The starting design is a 126-residue nanobody against a DUF7683 domain-containing protein from Emticicia. Every structure here is a model, and every effect on binding is a prediction, not a measurement.

Target: MEEVQRIIAYYNKESEDLVGEYPINLSLDILNTIFVPSPEDDIHLYFVYEIKENQATVLKKYTNIEFDFSNYSYFLECYNVSS

Starting nanobody: QVQLQESGGGLVAAGGSLRLSCAASGNIRTFHVMGWYRQAPGKERELVASIFHRGTTNYADSVKGRFTISRDNAKNTVYLAMASLKPEDTAVYYCAAGLSALILEDDVTEDDFNYWGQGTQVTVSS

The predicted pose of the binder on its target:
């Protein structure tokens, strides 16, 4: 069984360079209320998902992240954790 | 459903250059990996270059130093700049995209790619 780490990564809007990341520990049940699997068979949200203002509004309830969409783009990302 | 369309192939003299483009119908910032494969007549298809969501690039040894993969996220397009072309580079070149973050950057296989283009022919004459 694969273990995963989910993160919110943010990138400079102009250069598109990775600026930083926030590890998150939210259940799939919560994440599926925020993100719609795309394609629809990505029910475990393994793919990359852009976070826009509507997702951020809900994510603020579970995280201490201060979103700044003027300067950054944000993505929900998922990575394998080595055992 | 994502569609990938290659362009920029053609006939070029040895030592010449070409730039292939791959236009995607979806947001390429949500793909974990995009890559270029090629298949010469009678040969197995091989991964030539790949670019990952965070910007890491990898190349086949046979093209290192001559080929460059890049992307323009605003245009949803991935490019393969090919320089110092040799007759052995003659092949159909395919663009491919993989969605899952479980794809390992150092162990990419054909089965990791969800979407494939139709291919564009590159012919290098001596």
């Amino acid at each position: 069984m694969e273990e995963v780490q989910r993160i919110i990564a943010y990138y400079n809007k102009e250069s598109e360079d990775l600026v930083g990341e926030y590890p998150i520990n939210l259940s799939l049940d919560i994440l599926n209320t925020i993100f719609v699997p795309s394609p629809e068979d990505d029910i475990h949200l393994y793919f990359v998902y852009e976070i826009k203002e509507n997702q951020a509004t809900v994510l603020k309830k579970y995280t201490n992240i201060e979103f700044d969409f003027s300067n950054y783009s944000y993505f929900l990302e998922c990575y394998n954790v080595s055992s | 459903q994502v569609q990938l369309q290659e362009s920029g192939g053609g006939l070029v003299a040895a030592g010449g250059s070409l730039r292939l483009s791959c236009a995607a119908s979806g947001n390429i910032r949500t793909f974990h990996v995009m890559g270029w494969y090629r298949q010469a007549p009678g040969k197995e298809r091989e991964l030539v270059a790949s670019i990952f969501h965070r910007g890491t690039t990898n190349y086949a040894d046979s093209v290192k130093g001559r080929f460059t993969i890049s992307r323009d996220n605003a245009k949803n397009t991935v490019y393969l700049a090919m320089a110092s072309l040799k007759p052995e580079d003659t092949a159909v070149y395919y663009c491919a995209a993989g969605l899952s973050a479980l794809i390992l950057e150092d162990d990419v296989t054909e089965d990791d790619f969800n979407y494939w283009g139709q291919g564009t022919q590159v012919t290098v004459s001596s």

Residues are numbered sequentially along each chain, without an antibody scheme. The nanobody's CDR1 rests on target Phe75, while CDR2 meets a strand surface bearing Tyr11, Glu21, Glu77 and Tyr79. CDR3 lies along the target loop containing Tyr46 and Phe47. Each step mutates the nanobody's parent sequence, the best design so far.

## Step 1: Arg29Lys/Arg54Gly/Leu102Glu/Tyr115Asp

Arg29 packs against target Phe75, and Arg54 forms salt bridges with target Glu21 and Glu77. Leu102 touches target Glu2 and Tyr46, while Tyr115 grazes Pro39. Does this variant enhance binding?

Prediction: No, it sharply reduces binding. No reliable pose emerges. Removing a positive charge and adding two negative ones probably suits this acidic target poorly.

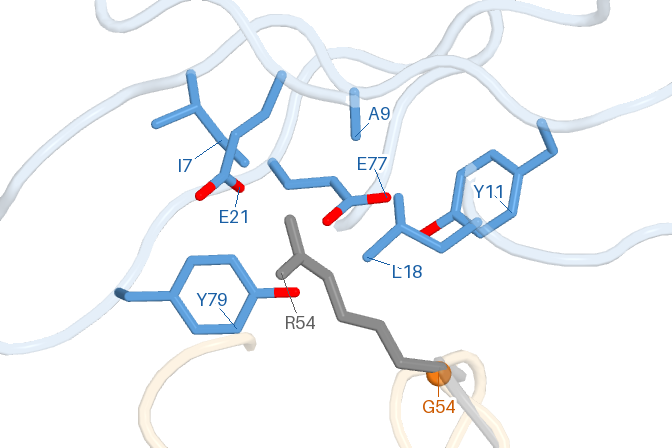
Arg54Gly laid onto the parent's pose near target Glu21 and Glu77, with the old side chain gray, the new orange and target residues blue. Each close-up shows one of several predicted models, with close polar atoms joined by dashes; some don't hold up in repeat predictions, and the text doesn't count them.

## Step 2: His53Met

In CDR2, His53 hydrogen-bonds to target Tyr11 and Glu77 and packs against Val48 and Phe75. Should I prioritize His53Met?

Prediction: No, binding falls. The complex cannot be modeled confidently. Methionine is nonpolar and probably cannot replace the ring's hydrogen bonds.

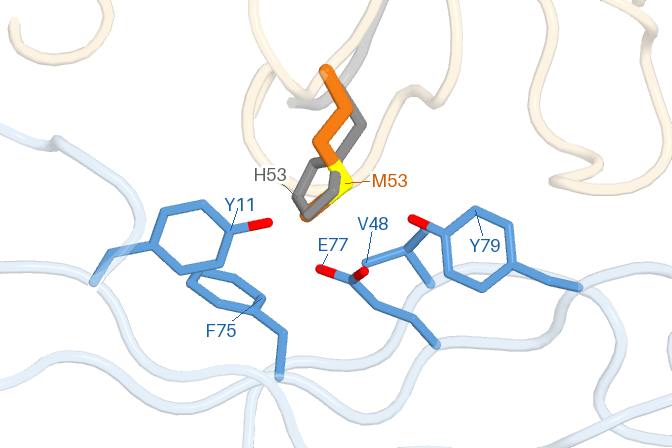
His53Met beside target Tyr11, Phe75 and Glu77.

## Step 3: Arg29Ile/Thr30Asp/Leu102Ile/Tyr115Leu

Arg29 and Leu102 rest on target Phe75 and Tyr46, respectively. Thr30 and Tyr115 only brush target Val48 and Pro39. What happens to binding?

Prediction: It likely drops steeply. The pose is uncertain, though another shift toward negative charge may contribute.

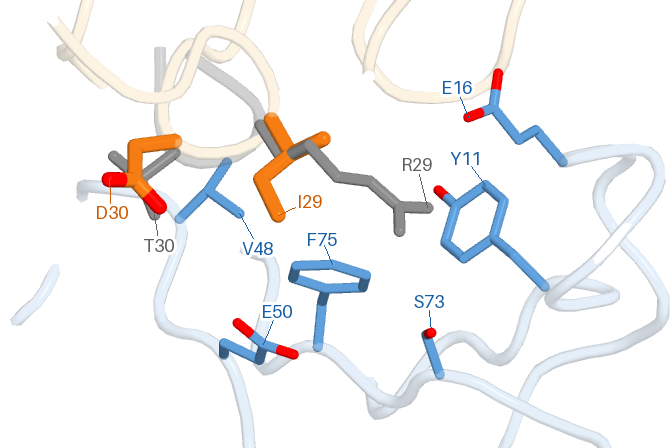
Arg29Ile/Thr30Asp near target Val48, Glu50 and Phe75.

## Step 4: Glu105Pro

Glu105, in CDR3, has no lasting contact with the target. Would proline here impair recognition?

Prediction: No, recognition improves. Pro105 makes no steady contact either, but Leu102 now reaches target Tyr79 and Asn80. Proline may brace the loop, and shedding a negative charge may help. This becomes the parent sequence.

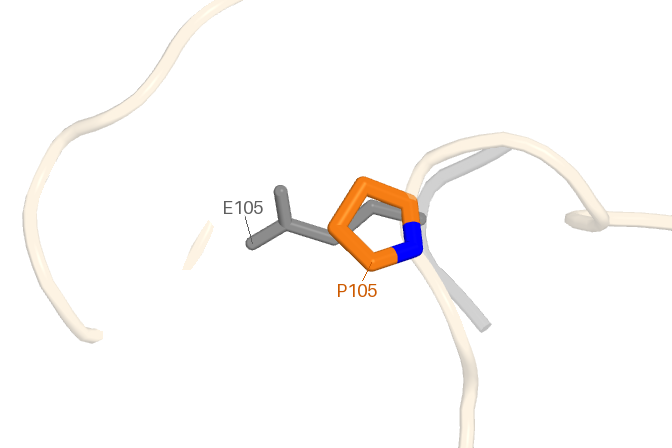
Glu105Pro, with no target residue close enough to draw.

## Step 5: Asn27Arg/Thr30Asp/Arg54Lys/Leu102Val

Asn27 hydrogen-bonds to target Glu50, which Thr30 skims. Arg54 bridges target Glu21 and Glu77, and Leu102 packs against Tyr46, Tyr79 and Asn80. How would you describe the impact on binding?

Prediction: Strongly negative, most likely. Arg27 and Arg29 gain salt bridges to target Glu50 and Glu16. However, Lys54 loses the Glu77 bridge and a hydrogen bond to Tyr79, and the shorter Val102 makes only glancing contacts. Those losses may outweigh the gains.

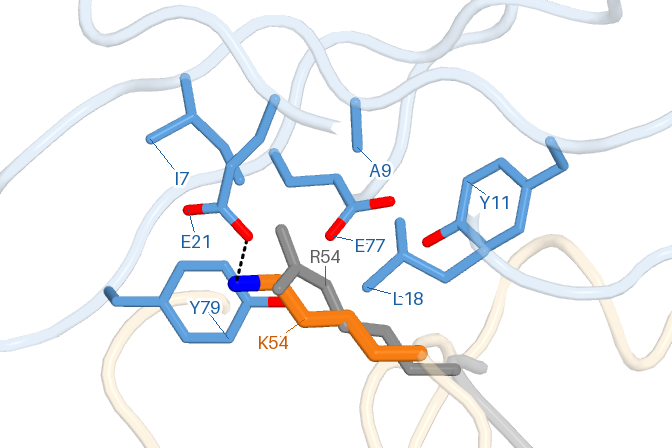
Arg54Lys near target Glu21, Glu77 and Tyr79.

## Step 6: His32Arg

In CDR1, His32 lightly touches target Val48 and Tyr79. Does arginine enhance binding?

Prediction: No, it greatly reduces binding. Arg32 hydrogen-bonds to target Tyr79 and the Cys78 backbone, but Leu102 loses its packing on Tyr79. In this setting, the two may compete for that ring.

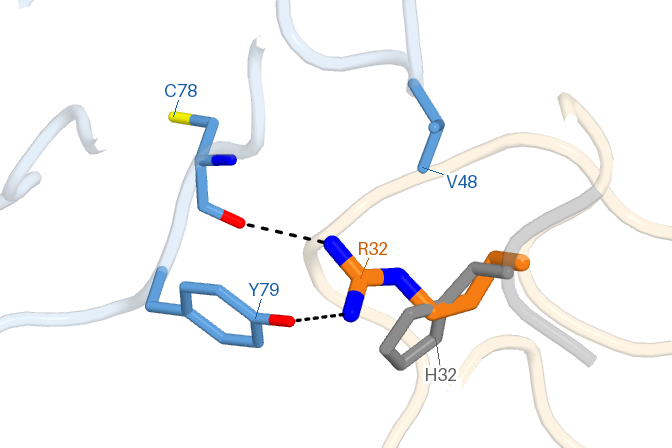
His32Arg beside target Val48, Cys78 and Tyr79.

## Step 7: Leu102Phe

Leu102 sits against target Tyr46, Tyr79 and Asn80. Should I prioritize a phenylalanine here?

Prediction: No, binding falls. Phe102 picks up target Glu2 and Val4 but gives up Tyr79, which may be the more valuable partner.

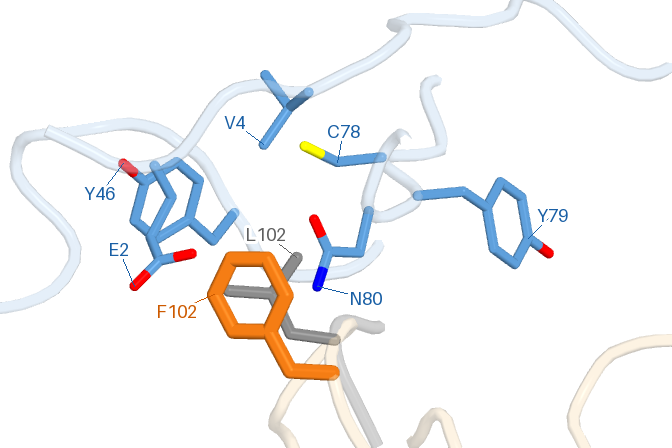
Leu102Phe among target Val4, Tyr46 and Tyr79.

## Step 8: Arg29Pro/Arg54Asn/Ser100Leu/Leu102Asn

Arg29 contacts target Ser73 and Phe75, and Arg54 holds its two glutamates. Ser100 and Leu102 lean on target Phe47 and Tyr46. What happens to binding?

Prediction: It likely goes far down. No dependable pose is found, plausibly because both salt bridges and a hydrophobic contact disappear together.

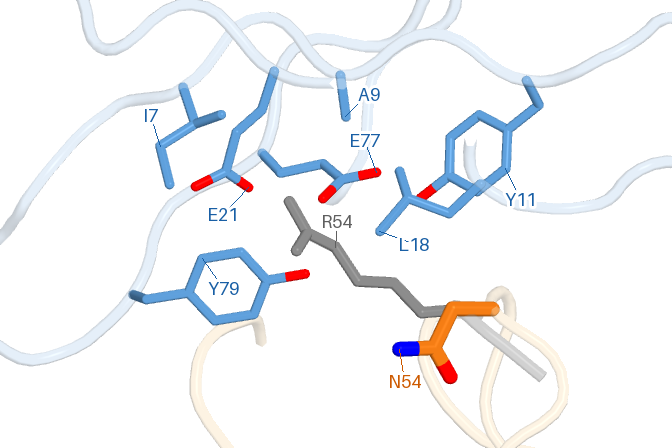
Arg54Asn laid onto the parent's pose near target Glu21 and Glu77.

## Step 9: Arg54Gly/Leu102Gln

Besides its salt bridges, Arg54 packs against target Tyr11, Leu18 and Tyr79. Leu102 shares Tyr79. Would these mutations impair recognition?

Prediction: Yes, severely. The model cannot place the nanobody with confidence. Glycine removes a whole side chain, and polar glutamine may be a poor match for the tyrosines.

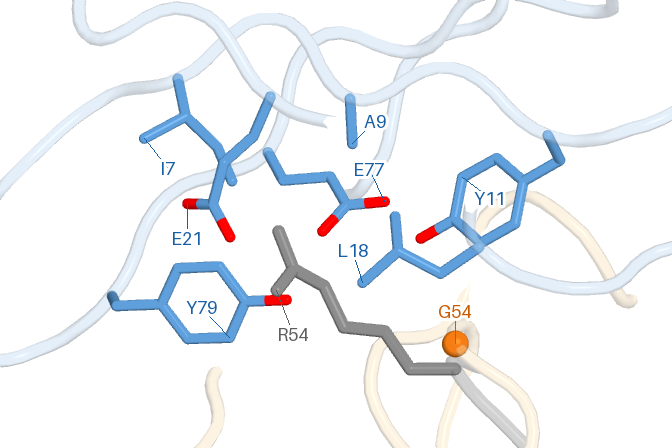
Arg54Gly near target Leu18, Glu21, Glu77 and Tyr79.

## Step 10: Arg29Ser/His53Arg/Ala101Leu/Leu102Ile

Arg29 and His53 both touch target Phe75. Ala101 pairs backbone to backbone with target Tyr46, which Leu102 also contacts. What is the impact on binding?

Prediction: Very negative, most likely. The pose is unresolved, though longer side chains at 53 and 101 could crowd close contacts.

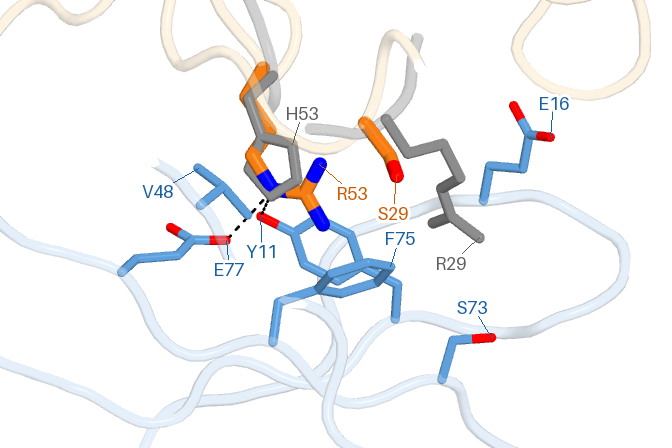
His53Arg/Arg29Ser near target Tyr11, Phe75 and Glu77.

## Step 11: Arg29Ser/Leu99Arg

Arg29 contacts target Ser73 and Phe75, while Leu99, in CDR3, packs against target Pro39 and Phe47. Does this pair enhance binding?

Prediction: No, binding is much weaker. Ser29 scarcely reaches Phe75, Arg99 keeps only Phe47, and Leu102 slips off target Tyr79. Lost packing is the likely cost, though neither mutation is tested alone.

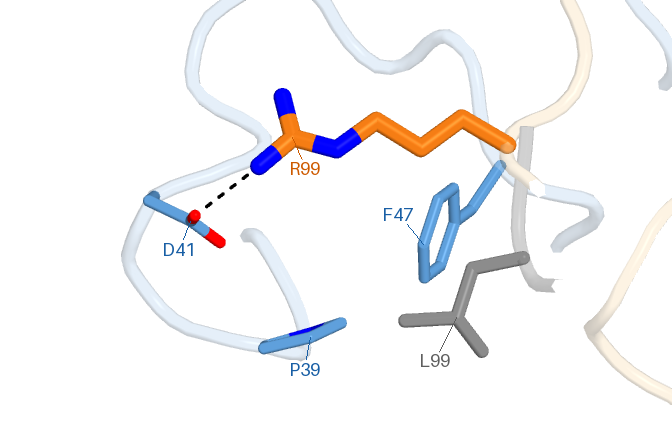
Leu99Arg near target Pro39, Asp41 and Phe47.

## Step 12: His32Leu/His53Val/Arg54Phe/Ala101Ile

His32 brushes target Tyr79, His53 and Arg54 both bond to target Glu77, and Ala101 adjoins target Tyr46 and Cys78. Should I prioritize this variant?

Prediction: No, binding falls substantially. No convincing complex forms, perhaps because nonpolar side chains leave the target's glutamates without partners.

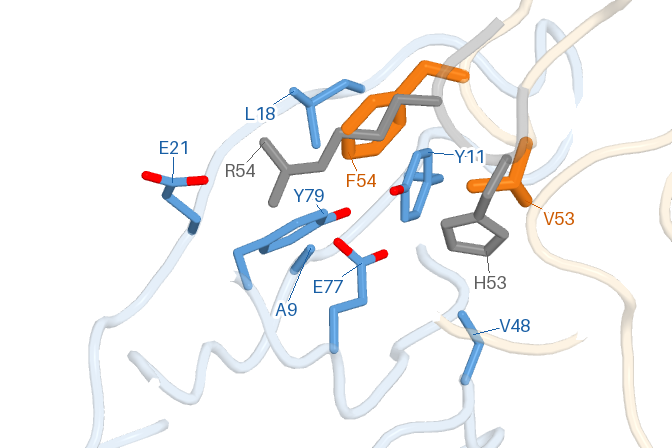
Arg54Phe/His53Val laid onto the parent's pose near target Tyr11, Glu21 and Glu77.

## Step 13: Arg29His/His32Arg/Ser100Thr/Leu102Phe

Arg29 rests on target Phe75, and His32 skims Val48 and Tyr79. Ser100 packs against target Phe47, and Leu102 against Tyr46, Tyr79 and Asn80. What happens to binding?

Prediction: It likely goes up. His29 packs against target Tyr11 and Phe75, while Thr100 only grazes Phe47. Arg32 now hydrogen-bonds to the backbone of target Tyr46 and Cys78. Phe102 spreads across target Glu2, Val4, Tyr46, Cys78, Tyr79 and Asn80.

His32Arg and Leu102Phe each lowered predicted binding alone. Here Arg32 may leave Tyr79 free for Phe102, but no single mutation can take the credit. All four join the parent sequence.

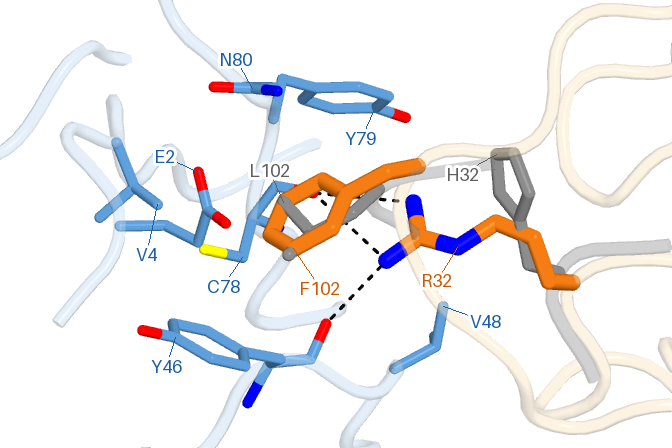
Leu102Phe/His32Arg among target Tyr46, Val48, Cys78 and Tyr79.

## Step 14: Ala101Asp

Ala101 now packs against target Tyr46. Would aspartate impair recognition?

Prediction: Yes, markedly. The modeled pose becomes unreliable. A charged carboxylate is probably costly to bury against this aromatic loop.

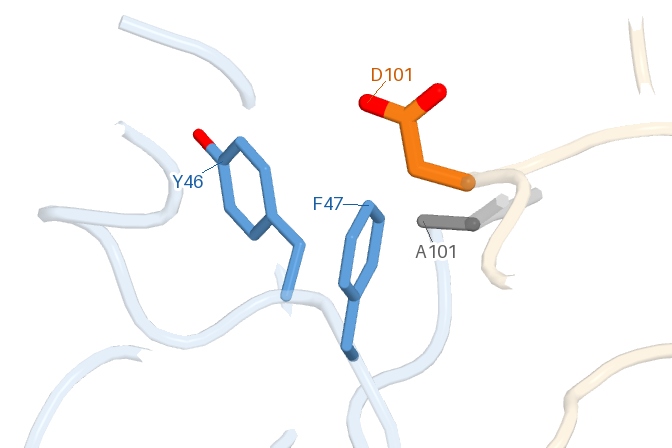
Ala101Asp beside target Tyr46 and Phe47.

## Step 15: Arg32Tyr/Thr100Leu

Arg32 bonds to the target backbone and packs against Val48, while Thr100 brushes target Phe47. How would you describe the impact on binding?

Prediction: Heavily negative, most likely. Tyr32 rests on target Tyr79 without the backbone bonds, and Leu100 finds no steady partner. Losing those bonds probably matters.

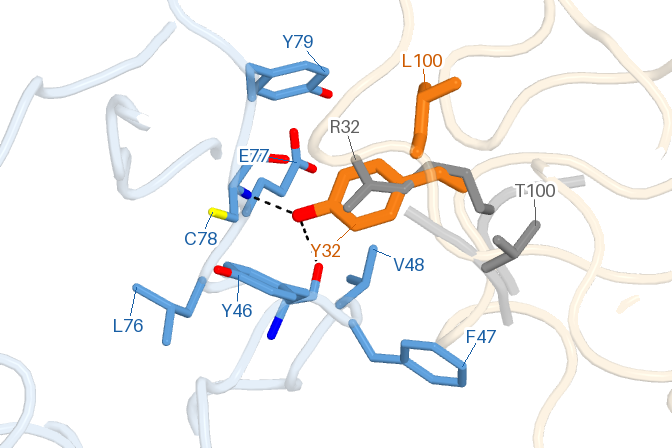
Arg32Tyr/Thr100Leu near target Tyr46, Phe47, Cys78 and Tyr79.

## Step 16: Thr30Ile/Leu99Arg

Thr30 lightly touches target Val48, Glu50 and Phe75. Leu99 packs against target Pro39 and Phe47. Does this variant enhance binding?

Prediction: Yes, it does. Ile30 keeps the same faint contacts. Arg99 retains Phe47 and hydrogen-bonds to the backbone of target Ser38 and Val48. Those bonds, absent in step 11, may explain the gain, although Ile30 could contribute. Both mutations are kept.

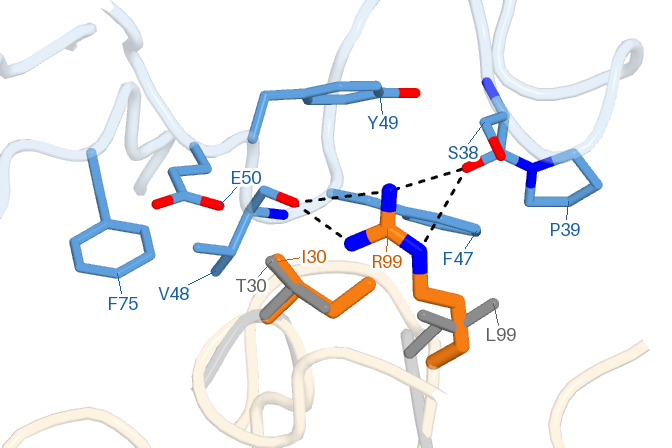
Leu99Arg/Thr30Ile near target Ser38, Phe47, Val48 and Phe75.

## Step 17: Arg54Lys/Arg99His/Thr100Trp/Phe102Trp

Arg54 bridges target Glu21 and Glu77, and Arg99 grips the target backbone. Thr100 skims target Phe47, while Phe102 lies against Tyr46 and Tyr79. Should I prioritize this set?

Prediction: No, binding falls sharply. There is no trustworthy pose. Both arginines' bonding networks are at risk, and two tryptophans may overcrowd CDR3.

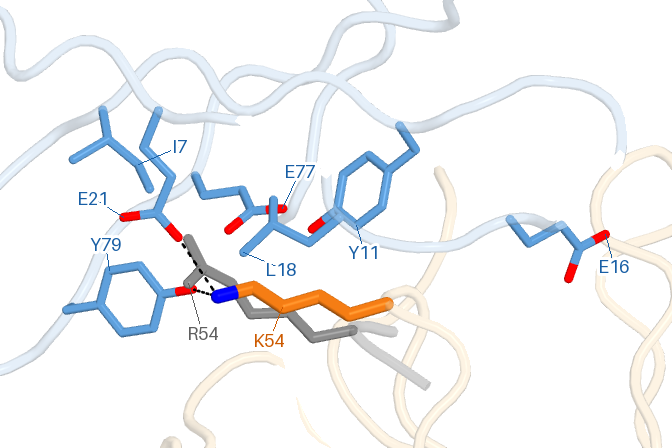
Arg54Lys near target Leu18, Glu21, Glu77 and Tyr79.

## What this target wants

The best design comes from step 16 and carries Arg29His/Thr30Ile/His32Arg/Leu99Arg/Ser100Thr/Leu102Phe/Glu105Pro. It has a confidently modeled interface and is predicted to bind far better than the start.

Final nanobody: QVQLQESGGGLVAAGGSLRLSCAASGNIHIFRVMGWYRQAPGKERELVASIFHRGTTNYADSVKGRFTISRDNAKNTVYLAMASLKPEDTAVYYCAAGRTAFILPDDVTEDDFNYWGQGTQVTVSS

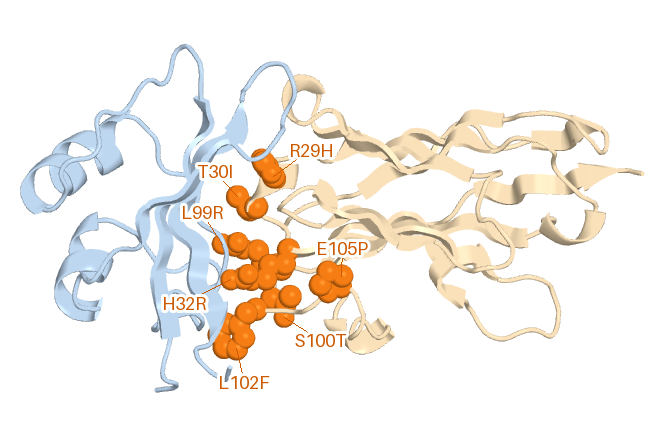
The final complex, with the target pale blue, the nanobody pale orange and the mutated side chains as orange spheres.

The predictions favor keeping the nanobody's His53 and Arg54, whose hydrogen bonds and salt bridges serve target Tyr11, Glu21, Glu77 and Tyr79. Every variant replacing either fares worse, though Arg54 is never changed alone. At the edges, the nanobody's Asn27 and Asn73 bond to target Glu50 and Glu16.

They also favor rings at nanobody positions 29 and 102 against the target's aromatic residues, and arginines at 32 and 99 that reach its backbone. These choices work in combination, and the better designs all keep position 102 on target Tyr79. A small Ala101 and a proline at 105 appear to suit CDR3.

The predictions argue against adding acidic residues, especially at 101, placing bulky side chains at 100, or swapping the polar CDR2 pair for hydrophobic ones.